# Substitutions in a minibinder against ATPase P

Target, ATPase P from Desulfobacteraceae: MTIENILFDYNGTLAVDGIPVAGVREKINTHAGKVNFHVITADTFGTVNKALSETACRVVTIPVEDQAKAKAAYLERLGPSVTLACGNGANDEITLKNAALGVAVMLEEGVNTRALMASDLVIRDILDLFAYLEKPGRVTACLRT

Starting binder: QKVIPSEEVLKAIEAFAKEKGMTSPSIKKMIADIKNNPAFTYDDLWVYVKHYLADDPDDKKYVDELLKELEALQ

Predicted complex (target, then binder):
């Protein structure tokens, strides 16, 4: 499995109460030469763009209504077979199921149970995602059947 | 990642819709939603066009051509 893209939701995945998790922007920047980072948001006020302005990622604004459909469309644009998706909400269920690897993120805001059931892995700290990029043996062991 | 003002986006979409005779609820909803944002990247527009038009039986045939015209704005 070769991952070319990582697709994040913002709230509840990269951020708690709108504030990026400490260290996550630095981790994105460290790995940006090897993987393309994407952040999906329905934020029309530019708050997410400001929070991530120094971060090497593409922020994509989606329509507010039917966000699950919009997220699935963007996953199709990236190529599901080469994309790792991260999320926590009900509107992440389709992307977590269809991506090459779906990672449910259980931060302080929790994780939706349908998102959890659609994912391949659960992590409690978004920074642990980057440990998988640095130590891919963790992912291989978790997925062993 | 070039940002395109929504006025420029709307001008292009409305001209395209007039040229093709697109009058569906889907194109109207998309235009209305675009008015709520001040600016877009092409990635945003790609998602908006697919979201509103790709499954519309009258509009889906125009999606690729519209996306080409919007890409030319950047």

All structures and binding outcomes here were computed predictions, not measurements.

## Candidate 1

When introduced into the starting binder, Q1F+D43A+D55N was predicted to impair binding severely. Binder D43, in helix 3, had formed salt bridges with target R58 and R77, and loop residue D55 another with target K69, while Q1 only grazed the surface. The variant could not be placed reliably. Losing both acids was a plausible cause, though their effects were not separated.

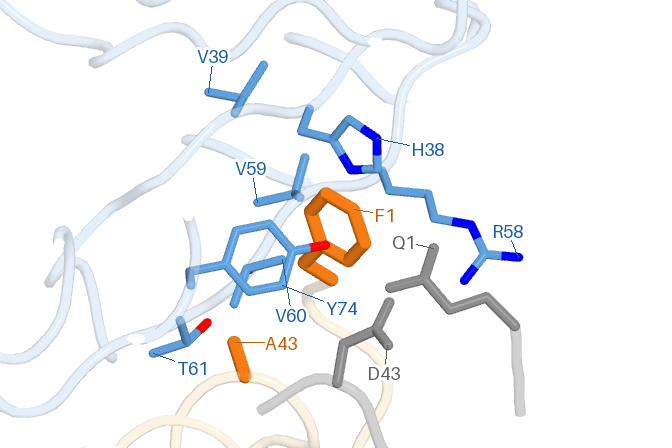
Q1F and D43A laid onto the earlier pose near target R58, V59 and Y74, with old side chains gray, new ones orange and target residues blue. In every panel, a dashed line is a polar contact in that particular model; the text counts only contacts that most of the models share.

## Candidate 2

My read on A39E+K50M+H51V was a gain in predicted affinity, and it became the working design. In binder helix 3, V51 kept histidine's packing against target P63 and A70 and its backbone hydrogen bond to K69, but dropped E65 and D66. Binder M50 stayed marginal, and loop position 39 made no lasting contact. The contacts did not explain the gain.

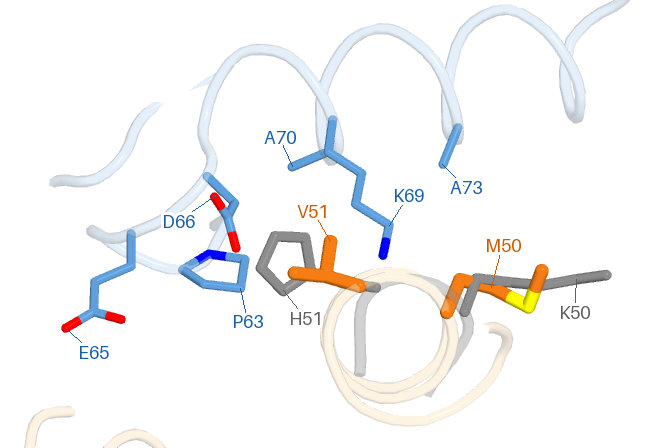
H51V and K50M beside target P63, K69, A70 and A73.

## Candidate 3

The modelled interaction of V47Y+Y52F lost much of the working design's strength. In binder helix 3, V47 had nestled against target I62, A70 and Y74, and Y52 against target P63. No dependable pose emerged. Tyrosine may have been too bulky at 47, although the hydroxyl at 52 was also gone.

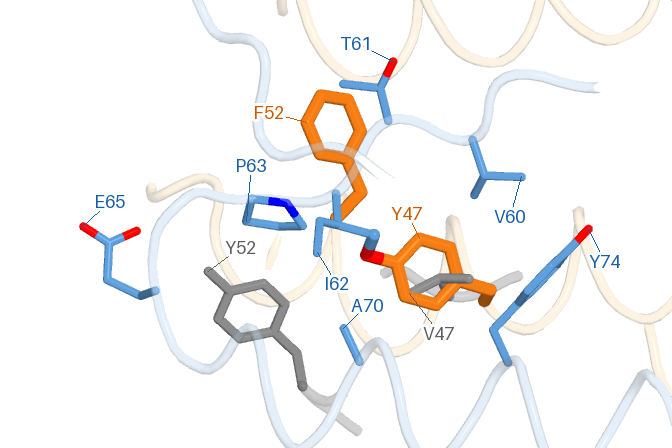
V47Y and Y52F with target I62, P63, A70 and Y74.

## Candidate 4

The Y42E+D44Y+V47Y variant was predicted to be a far weaker binder than the working design. These helix 3 substitutions left its placement uncertain. Binder Y42 had only brushed target R77, but D44 had hydrogen-bonded to the backbone of target T61. Rings at 44 and 47 could have crowded the helix off the surface.

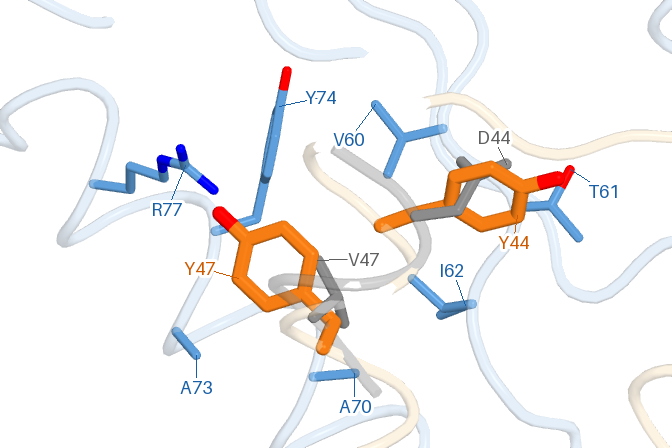
V47Y and D44Y near target T61, I62, A70 and Y74.

## Candidate 5

Set against the working design, F16L was about equal in computed binding and was not kept. Neither side chain at this helix 1 position engaged the target steadily, which probably explained the tolerance.

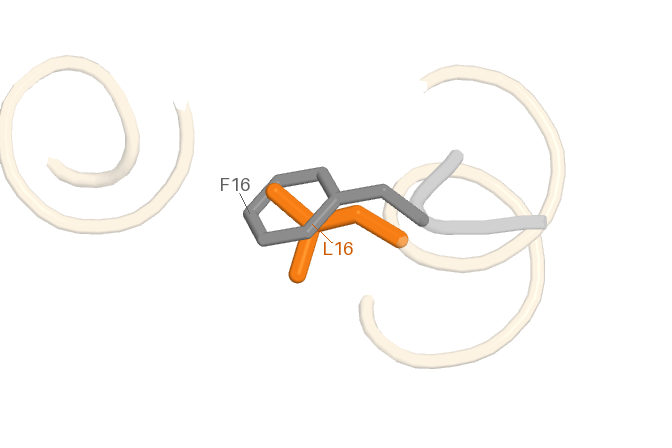
F16L, with no target residue close enough to draw.

## Candidate 6

Introducing Y48F greatly impaired predicted binding. Binder Y48, in helix 3, had rested against target I62 and P63; phenylalanine kept only P63. The pose shifted, bringing binder S24, S26 and I27 onto target E65, V64 and P63, respectively, while binder N37, D44 and V51 lost packing contacts. Removing one hydroxyl thus rearranged the modelled interface, and the new contacts apparently did not compensate.

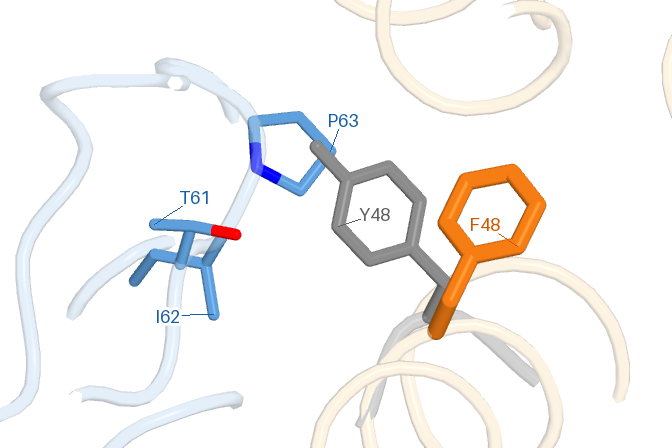
Y48F beside target T61, I62 and P63.

## Candidate 7

I read D33I+D44Y as a large loss in expected affinity. Binder D33, in helix 2, had only skimmed target P63 and V64, whereas D44 had held target T61. No convincing complex formed. Bulk at 44 was again a suspect, but was not tested alone.

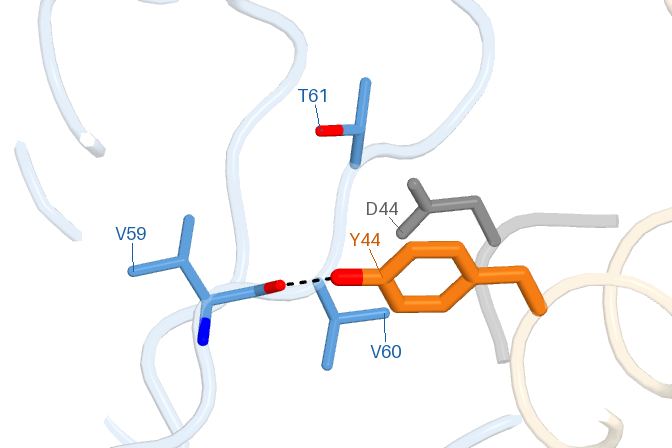
D44Y near target V59, V60 and T61.

## Candidate 8

The predicted interaction of D44S+K61Q gained strength over the working design, and both substitutions were carried forward. Binder S44 preserved aspartate's packing against target T61 and the hydrogen bond to its backbone. Binder position 61, in helix 4, stayed out of steady contact. A small neutral group may suit this target strand because it sheds water more easily than a charged one, but neither substitution could be credited alone.

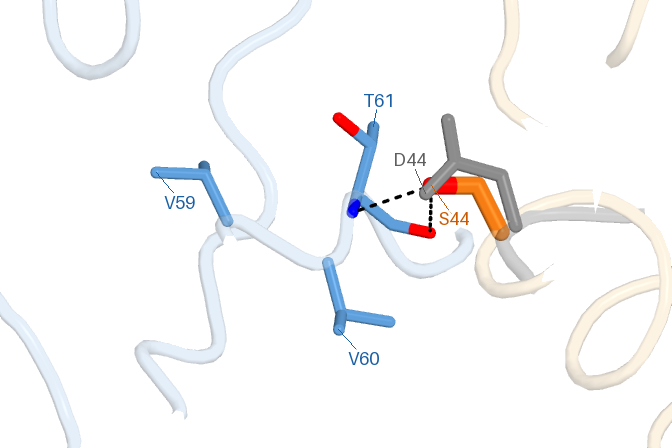
D44S alongside target V59, V60 and T61.

## Candidate 9

The Y48L variant was modelled as a much weaker binder than the working design. Leucine held neither of tyrosine's contacts with target I62 and P63, and binder V51 also came away from P63. The shorter, branched side chain seemed a poor fit here.

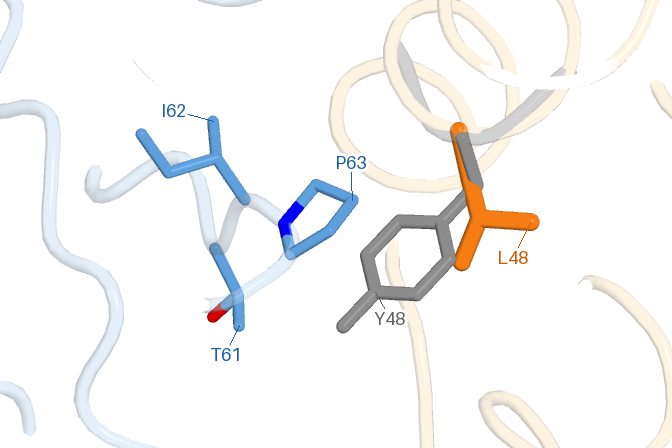
Y48L with target T61, I62 and P63.

## Candidate 10

Compared with the working design, P38Q was essentially indistinguishable in predicted binding and was not adopted. Proline and glutamine both merely grazed target T44, suggesting that this binder loop position contributed little.

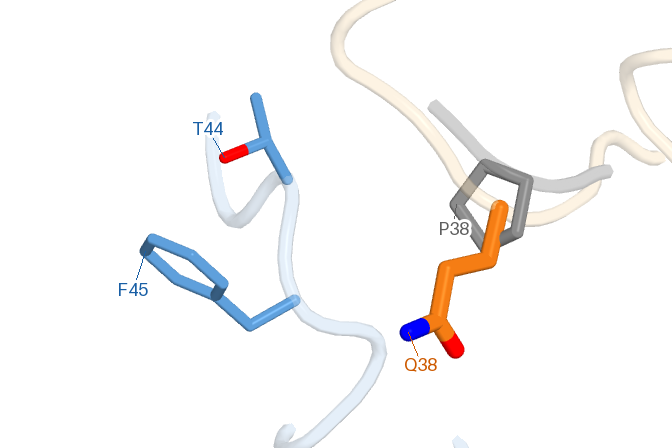
P38Q near target T44 and F45.

## Candidate 11

Once introduced, K29Y+Y48I+D55E sharply impaired computed binding. Binder K29, in helix 2, had formed a salt bridge with target E65 that tyrosine could not replace. Binder I48 retained target P63 but not I62, while E55 preserved the bridge to target K69. Binder N37, V51 and Y52 also lost packing, so the damage may have had several sources.

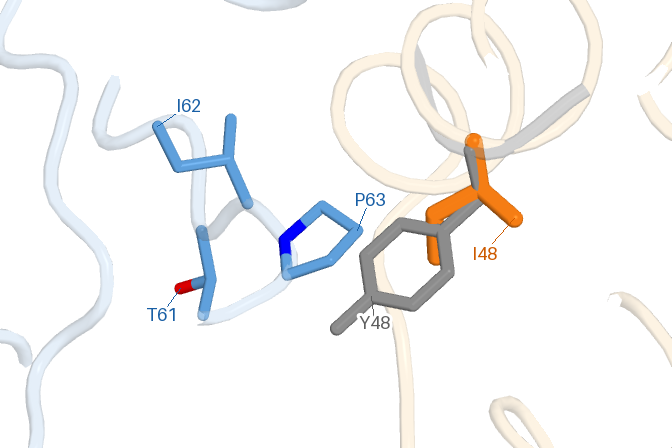
Y48I beside target T61, I62 and P63.

## Candidate 12

My reading of Y48E was a gain in predicted affinity, making it the working design. Glutamate kept target P63 but not I62. Elsewhere, binder Q1 gained packing and a hydrogen bond to the backbone at target V59, and binder V3 settled against target F45. Binder K29 lost its salt bridge, and N37 and V51 each lost a packing contact. The new N-terminal contacts may have outweighed those losses; local contacts did not explain why glutamate differed from phenylalanine or isoleucine.

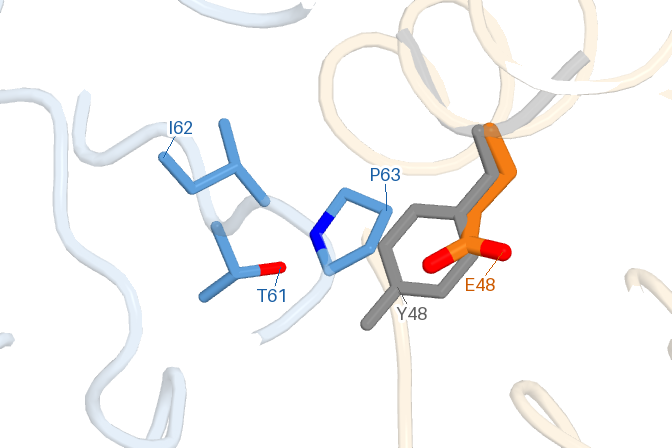
Y48E next to target T61, I62 and P63.

## Candidate 13

The computed interaction of W46D+V47N+E48I lost a great deal of strength against the working design. Binder W46 had covered target A73, Y74 and R77, V47 had met target I62 and A70, and E48 had touched target P63. The variant had no trustworthy placement. Making 46 and 47 polar probably removed important hydrophobic packing, though replacing E48 could also have contributed.

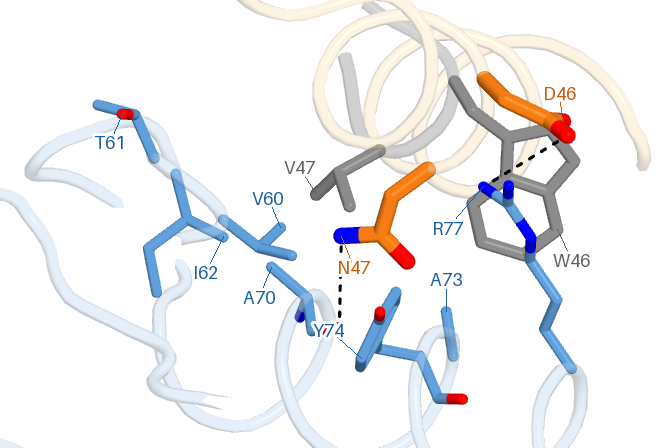
V47N and W46D near target I62, A70, A73, Y74 and R77.

## Candidate 14

The V47F variant was expected to be a far weaker binder than the working design. Valine's fit against target I62 and A70 gave way to an unresolved pose. Since phenylalanine is also hydrophobic, this single substitution pointed to size or shape, consistent with both candidates containing V47Y.

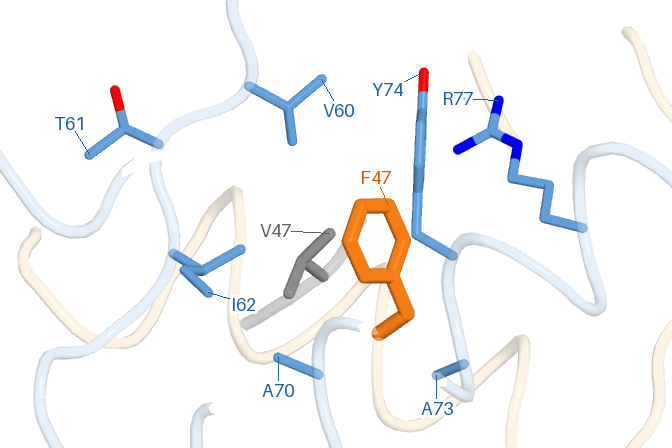
V47F with target I62, A70 and Y74.

## Candidate 15

Set against the working design, D43N proved far inferior in modelled binding. Aspartate had bridged target R58 and R77 and lain against V60; asparagine instead hydrogen-bonded to target Y74 and R77 and leaned on Y74. The pose moved, and binder Q1, V3 and T41 lost packing. Because the two side chains are similar in size, charge appeared to be what mattered.

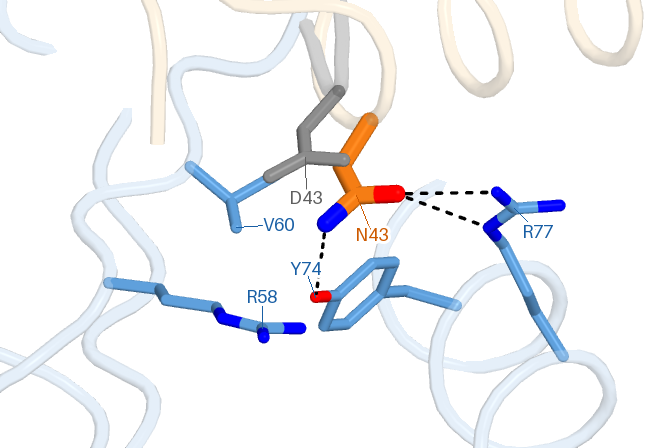
D43N among target R58, V60, Y74 and R77.

## Candidate 16

When introduced, E39T+F40H+M50Q was predicted to impair binding heavily. Binder loop positions 39 and 40 lost faint contacts with target F45, G46 and T61, while position 50 still skimmed target K69 and A73. Binder Q1 lost its packing with target V59, as did V3 and T41 with target F45. The effect therefore seemed indirect, with no single substitution identifiable as the cause.

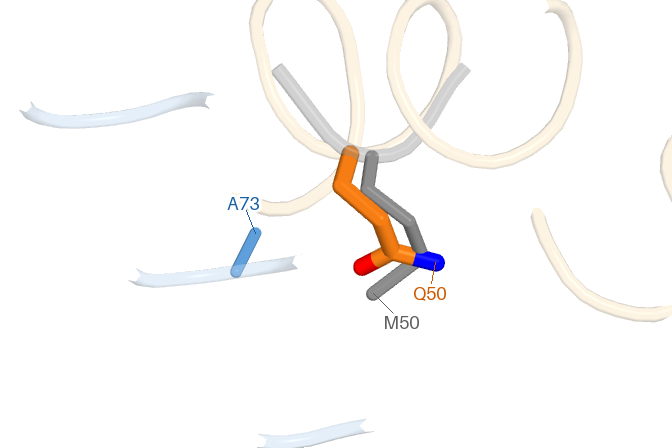
M50Q beside target A73.

## The resulting design

Candidate 12 was the best overall, carrying A39E+D44S+Y48E+K50M+H51V+K61Q. Its interface was modelled with confidence, and its predicted binding far exceeded the starting binder's.

Final sequence: QKVIPSEEVLKAIEAFAKEKGMTSPSIKKMIADIKNNPEFTYDSLWVEVMVYLADDPDDKQYVDELLKELEALQ

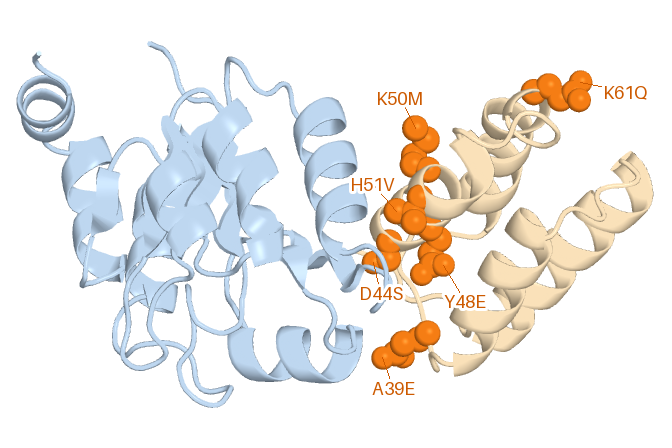
The whole final complex, with the target pale blue, the binder pale orange and side chains differing from the start as orange spheres.

## What the target wanted

The predictions favored an interface carried by binder helix 3, with a hydrophobic center flanked by acids. At the center, W46 lay across target A73, Y74 and R77, and compact V47 fitted against target I62 and A70. On one side, a negative charge at binder 43 paired with target R58 and R77. On the other, binder D55 paired with target K69, although its importance was never isolated.

The favored designs also had small, polar S44 at target T61, with V51 at target A70 and Y52 at target P63. Glutamate did best at binder 48, accompanied by contacts from binder Q1 and V3 to target V59 and F45.

The predictions argued against neutralizing binder 43, an aromatic ring at 47, and phenylalanine or leucine at 48. Tyrosine at 44, isoleucine at 48 and polar residues at 46 and 47 also looked unfavorable, but were seen only in combinations.